The target is a nitroreductase from Actinomycetota, and the sequence shown may be a single domain of it: MAYLKPPPLTRHVANPLAMRLGGRGVATLTVTGRRTGRPRKVPVIPVDIGEKHYLVSPYGESDWVRNLRAAGRGALSRKGHAENFNASEVPPEQREAIIARYRAVAGHSVDRCFAQMPAPADHPVFQVVRAGQTT

Its binding site brings together helices, strands and loops, with a mix of nonpolar, polar and charged residues. A 68-residue minibinder meets this surface with two helices, starting from this sequence: SEEEKEAIERLAILIQSIADGILEYFMRQDAEGDGEVEDEEVELAVKIVNSLRRIRNFLVYNYLLKSQ

Predicted starting complex, target first:
Amino acid sequence: MAYLKPPPLTRHVANPLAMRLGGRGVATLTVTGRRTGRPRKVPVIPVDIGEKHYLVSPYGESDWVRNLRAAGRGALSRKGHAENFNASEVPPEQREAIIARYRAVAGHSVDRCFAQMPAPADHPVFQVVRAGQTT
Amino acid sequence: SEEEKEAIERLAILIQSIADGILEYFMRQDAEGDGEVEDEEVELAVKIVNSLRRIRNFLVYNYLLKSQ
Repeated sequence: MAYLKPPPLTRHVANPLAMRLGGRGVATLTVTGRRTGRPRKVPVIPVDIGEKHYLVSPYGESDWVRNLRAAGRGALSRKGHAENFNASEVPPEQREAIIARYRAVAGHSVDRCFAQMPAPADHPVFQVVRAGQTT
Repeated sequence: SEEEKEAIERLAILIQSIADGILEYFMRQDAEGDGEVEDEEVELAVKIVNSLRRIRNFLVYNYLLKSQ
């Protein structure tokens, strides 16, 4: 059973690897709405493993997940700098390491989501690859 | 002291909890199609959350980790 009270304060606040690897910030994801065709924005915390870049949904099959799955592409914006990307969904059996990195980067904010839905299959993951500024 | 360290830890957790609440609200848009939130609100929320996370990191590095 997951702890009902918070974990030790030191672990929550003093995770220096999470602060260095993913504490650089929240990004804005822009993706075409699958039903309206209009752009939709949502905050995300992107993660990197080596040179590969990923987006993880802690909340399951949200609108941005369904929109990104349908469009296959989007944009990530940080500090006003946007980059277009192509996205492919990661199969459930390959998600565990990516989710572990995501939880380290996002910190305590997502622990409850993963306690409530522990199976990797319930948490969509996309690999994102930078696309050129061509179209 | 340990009491001061615990107070700073509680403050850092409070700041993170506020940032998490803002993130959760915007990340959980569940309306089909466009959702309820405007693009300008998302951009503002991202700036606020990033500022809060920077403050939390400052507290952790300067008062909790550095003293170890």

All structures and outcomes here come from computation, not from experiment.

Binder E24, in the first helix, rests against target Y59. What does E24Q do?

Computed binding goes up sharply, and this becomes the running best. Q24 hydrogen-bonds to the backbone of target S109, while binder D30 gains contacts with target V42 and D63. An amide can donate a hydrogen bond where a carboxylate cannot, which may help seat the helix.

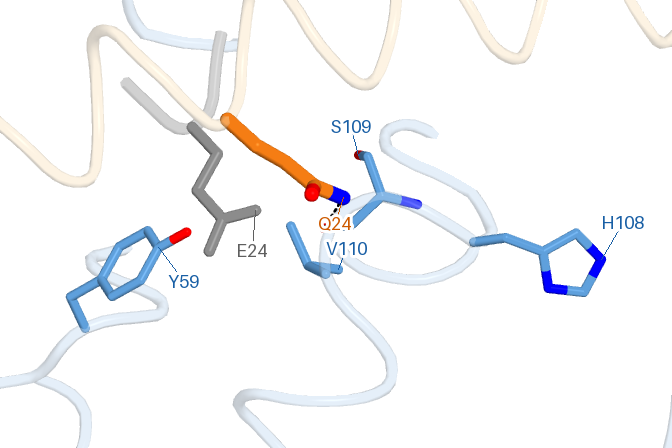
E24Q is shown with the old side chain gray, the new one orange, and target Y59, H108, S109 and V110 blue. These views use one predicted model apiece and draw its polar contacts as dashes; the text goes by what most predictions agree on, which may be fewer bonds.

Next door, binder L23 lies on nonpolar target residues V26, P43 and I45. How does L23M fare?

It sends computed binding far down. M23 keeps those partners and adds target V44, but the binder shifts, and despite gains elsewhere it loses its backbone-directed hydrogen bonds to target S109 and D63. The longer side chain probably fits this patch less well.

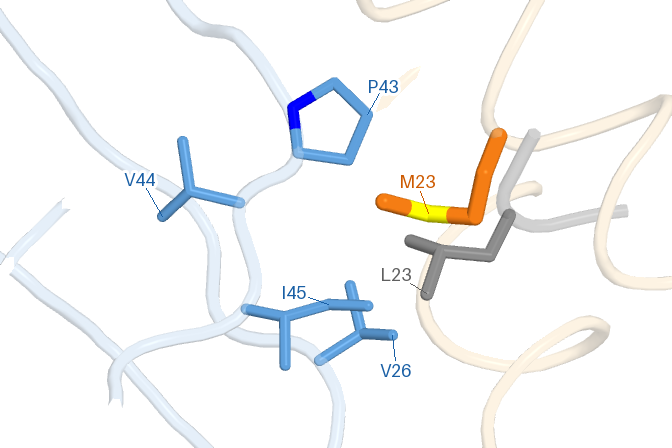
L23M is shown with target V26, P43, V44 and I45.

Binder V60, in the second helix, only grazes target V13. What follows from V60L?

Computed binding hardly moves, so valine stays. L60 finds no consistent partner, suggesting that extra length offers little here.

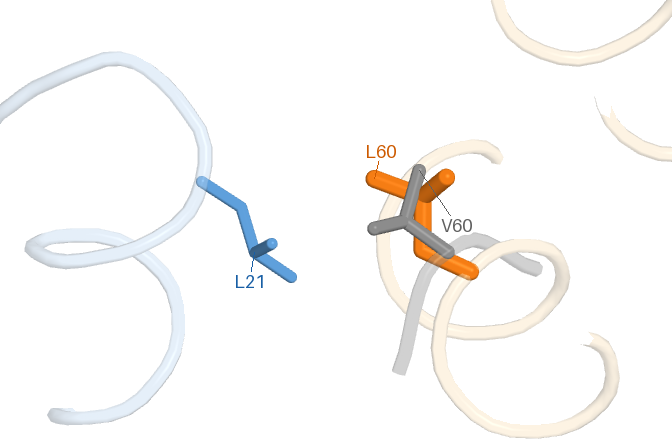
V60L appears near target L21, with the old binder overlaid on the new pose.

The ring of binder F26 leans on target P43. What happens with F26A?

Computed binding goes down. A26 still reaches P43, but binder D30 loses its backbone hydrogen bond with target D63. The ring may cover the proline better and steady this part of the helix.

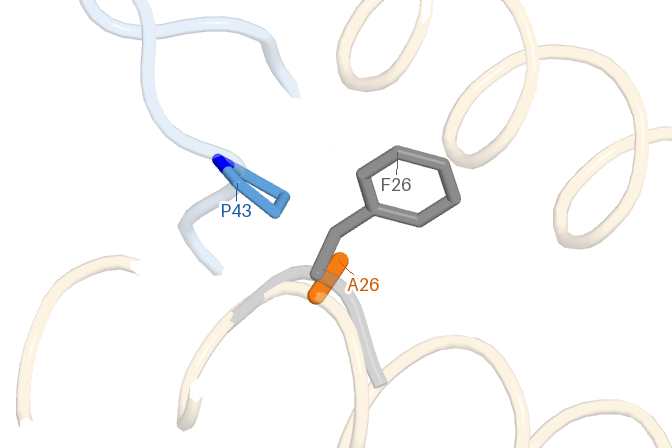
F26A is shown beside target P43.

Binder D30 touches target V42, D63 and W64 and hydrogen-bonds to the backbone of D63 and W64, although D63 shares its negative charge. How does D30H turn out?

Down goes computed binding. H30 keeps V42 and bonds to the backbone of target K41, but gives up D63 and W64. Those contacts seem to outweigh any relief from charge repulsion.

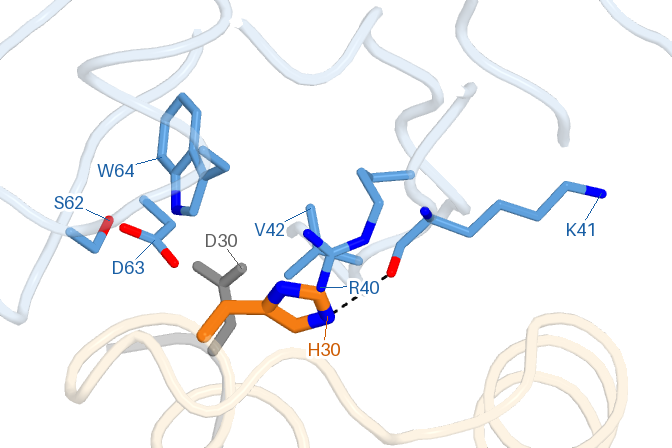
D30H is shown among target K41, V42, D63 and W64.

In the second helix, binder V46 sits against target V26, A27 and P43. What is the effect of V46F?

Computed binding drops steeply, and the binder can no longer be placed reliably. The space that holds a compact valine is probably too tight for a ring.

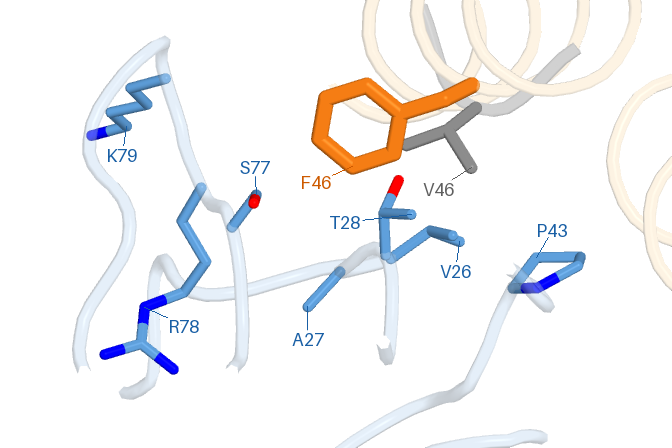
V46F appears with target V26, A27, T28 and P43.

Binder N50 touches target V26 and hydrogen-bonds to its backbone. What does N50M bring?

The result is a large fall in computed binding. M50 contacts target G25 and V26 in a shifted pose, without the hydrogen bond. Nonpolar contact apparently cannot replace what the amide supplies.

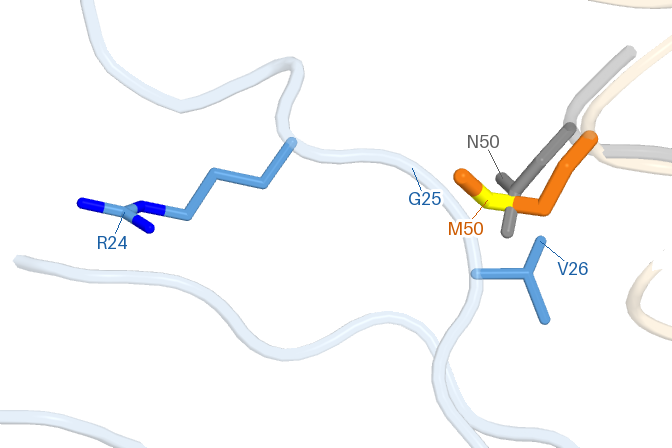
N50M is shown with target R24, G25 and V26.

Binder R53 brushes target G25 and V26. Where does R53Y lead?

Computed binding goes up, and the substitution joins E24Q in the running best. Y53 settles against V26, whose nonpolar side chain plausibly suits a flat ring better than a flexible, charged arginine.

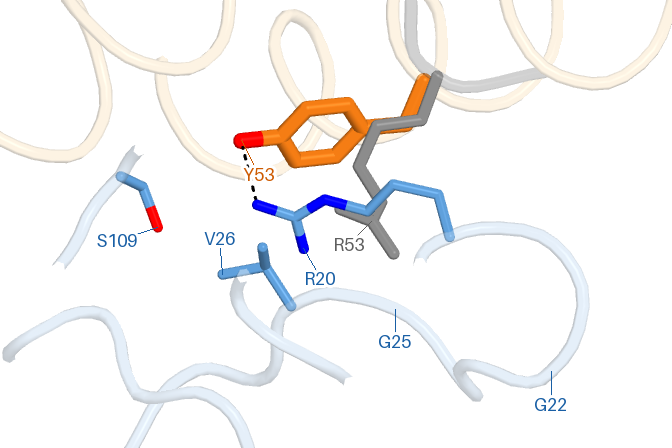
R53Y appears among target R20, G22, G25, V26 and S109.

Early in the first helix, binder E9 makes glancing contact with target L9. What comes of E9A?

Computed binding stays level, and E9 is retained. The pose shifts and A9 has no lasting contact, so the glutamate seems to contribute little.

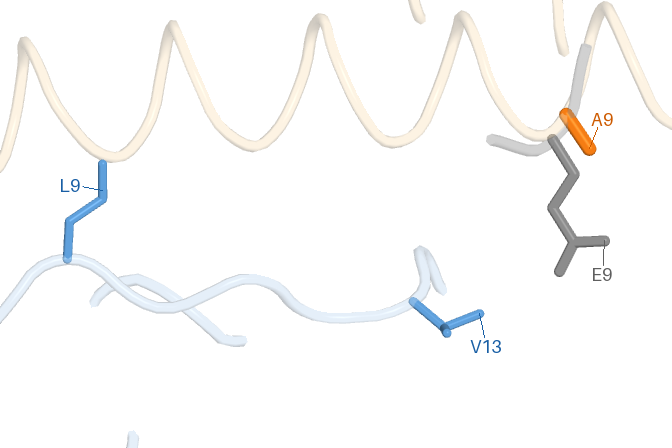
E9A is shown near target L9 and V13.

Binder N57 just reaches target L21. How does the design respond to N57W?

There is no real change in computed binding, and the running best stands. W57 lies against target R20, perhaps too exposed there for its large ring to add much.

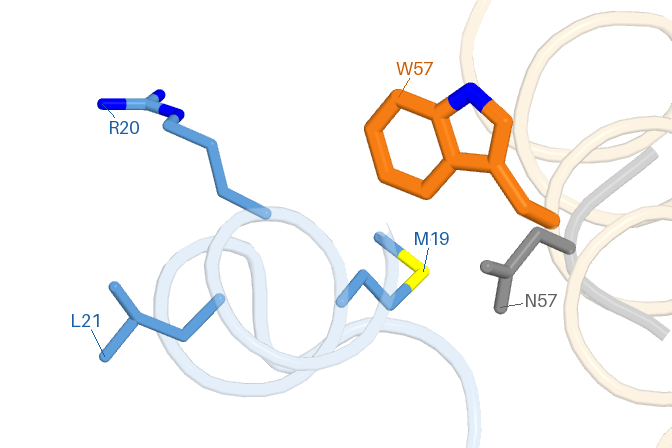
N57W appears beside target M19, R20 and L21.

Binder G33, in the loop between the helices, skims target D63. What does G33K do?

Computed binding goes down heavily, with no dependable pose to inspect. Glycine allows backbone angles that other residues resist, so the loop may need it in order to turn.

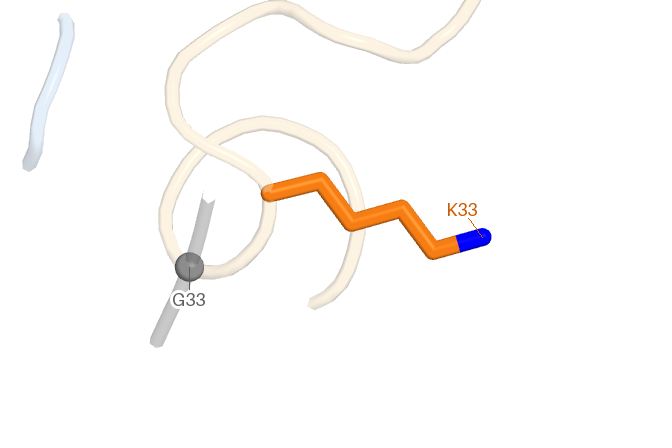
The G33K variant is overlaid on the earlier pose, with no target residue near enough to draw.

Binder Y53 now rests on target V26. What happens when Y53F removes its hydroxyl?

This trial takes computed binding down. F53 still touches V26, so the contacts do not explain the loss. Since tyrosine outdoes both arginine and phenylalanine, the position may favor a ring with a polar tip.

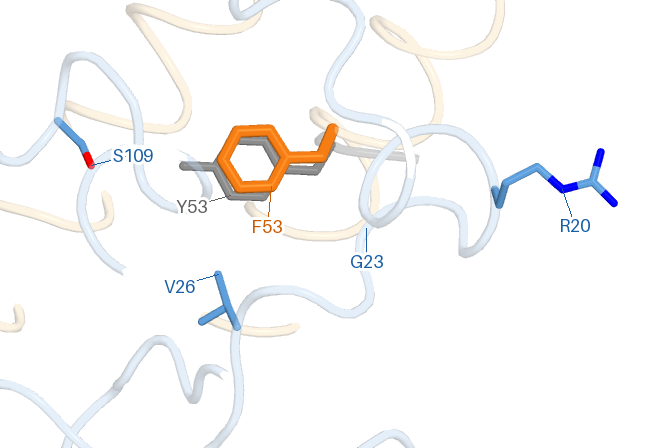
Y53F is shown with target R20, G23, V26 and S109.

Binder N50 still hydrogen-bonds to the backbone of target V26. How does N50I fare?

Computed binding falls a long way. I50 scarcely meets V26, and hydrogen bonds from binder D30 to target D63 and from binder E43 to target T28 disappear. Both methionine and isoleucine lack the amide, which points to its hydrogen bond as the important feature.

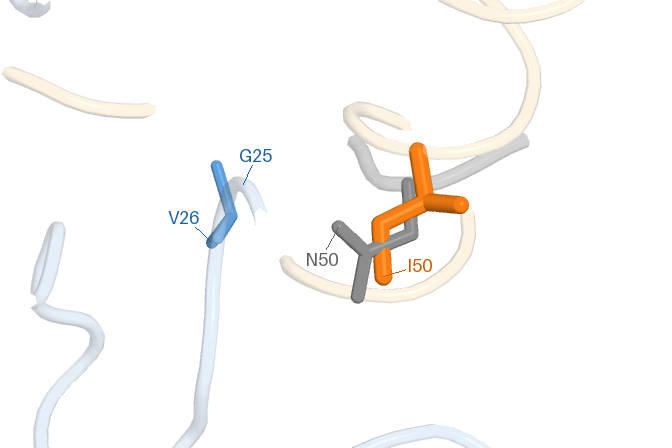
N50I appears next to target G25 and V26.

Binder L23 continues to cover target V26, P43 and I45. What follows from L23A?

Computed binding goes down by a wide margin. A23 only grazes V26 and P43, and binder E43 loses target T28. Taken with L23M, this suggests that the patch needs both leucine's bulk and its branched shape.

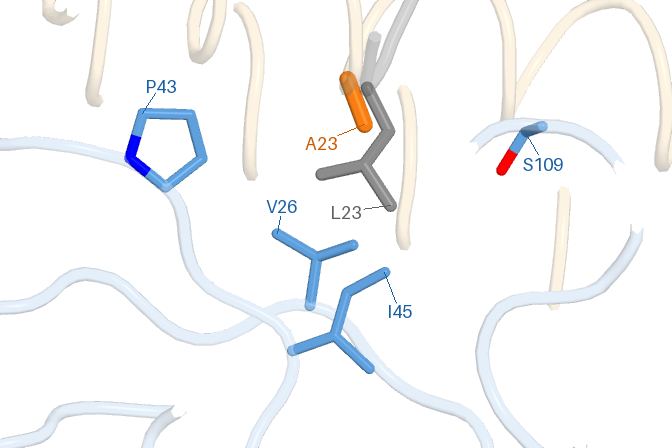
L23A is shown with target V26, P43, I45 and S109.

Binder G35, in the loop, lightly touches target R40. What is the effect of G35Y?

Computed binding holds about steady, so glycine stays. Y35 lies against R40, but binder Y53 loses contact with target V26, and the two changes may cancel.

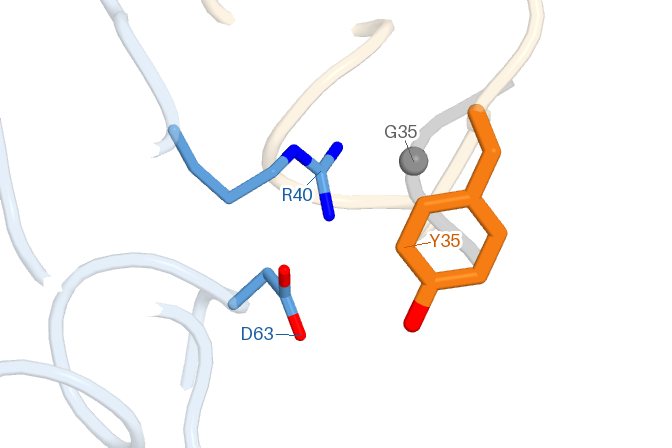
G35Y appears near target R40 and D63.

Near the start of the second helix, binder D39 rests against target K41. How does D39N turn out?

Up goes computed binding, and the substitution is carried into the running best. N39 hydrogen-bonds to the backbone of target P39 and K41 and touches target R40, though binder E43 lets go of target T28. An amide both donates and accepts hydrogen bonds, which likely suits this strand's backbone better than aspartate does, despite the positive charges nearby.

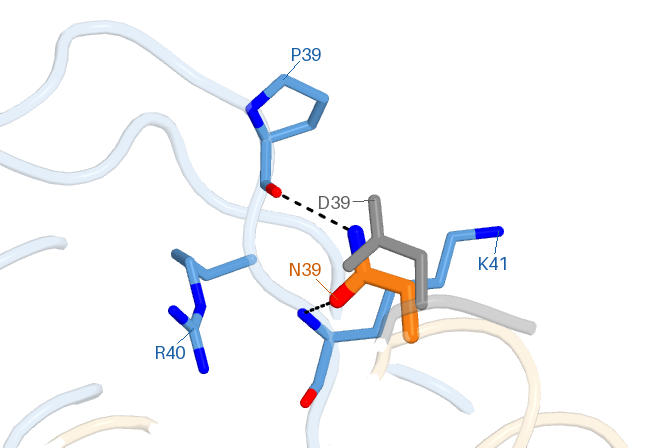
D39N is shown with target P39, R40 and K41.

In this running best, binder E9 touches target L9 and hydrogen-bonds to its backbone. What does E9A do in this setting?

It leaves computed binding much the same and is not kept. A9 still touches L9 without the hydrogen bond, and binder V60 gains target M19. Either the bond is worth little or the new contact offsets it.

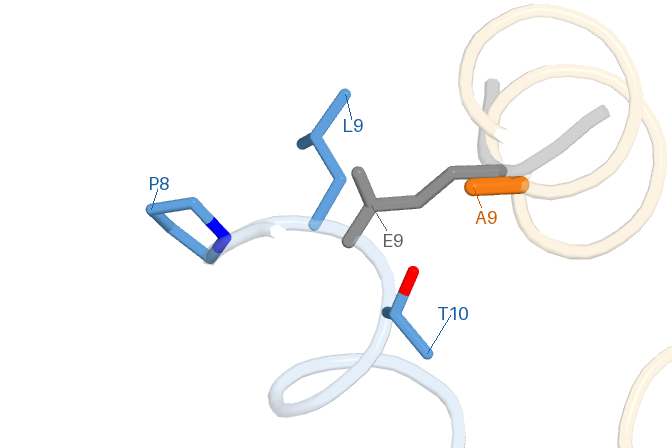
E9A appears beside target P8, L9 and T10.

Binder D20, in the first helix, sits against target S109. What comes of D20S?

Computed binding is essentially unchanged, and D20 remains. S20 makes only faint contact with S109, while binder V60 picks up target M19. Close packing from this position appears dispensable.

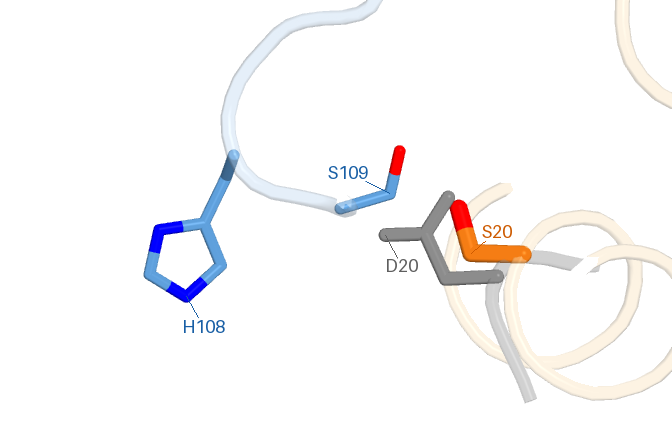
D20S is shown with target H108 and S109.

The best design overall is E24Q+D39N+R53Y, with computed binding far above that of the start: SEEEKEAIERLAILIQSIADGILQYFMRQDAEGDGEVENEEVELAVKIVNSLYRIRNFLVYNYLLKSQ

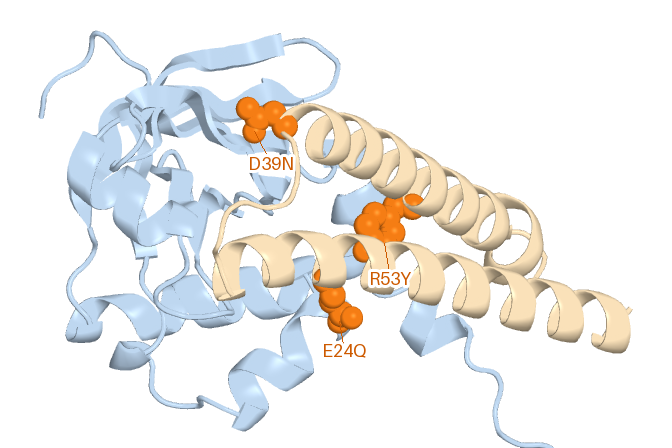
The final complex is shown with the target pale blue, the binder pale orange and the substituted side chains as orange spheres.

The predictions favor a binder that fits closely over the nonpolar patch around target V26, P43 and I45. On the binder, that means leucine at 23, a bulky ring at 26 and a compact valine at 46, with tyrosine preferred at 53. Around this core, they favor hydrogen bonds to the target's backbone: binder Q24 to target S109, binder N39 to target P39 and K41, binder N50 to target V26, and binder D30 to target D63 and W64. At binder positions 24 and 39, a neutral amide does better than the matching acid.

The binder changes to avoid, by these predictions, are lengthening or trimming L23, shrinking F26, enlarging V46, making N50 nonpolar, removing the hydroxyl of Y53, and placing histidine at 30 or lysine at 33. Binder positions 9, 20, 35, 57 and 60 tolerate the substitutions tried, with no clear gain in computed binding.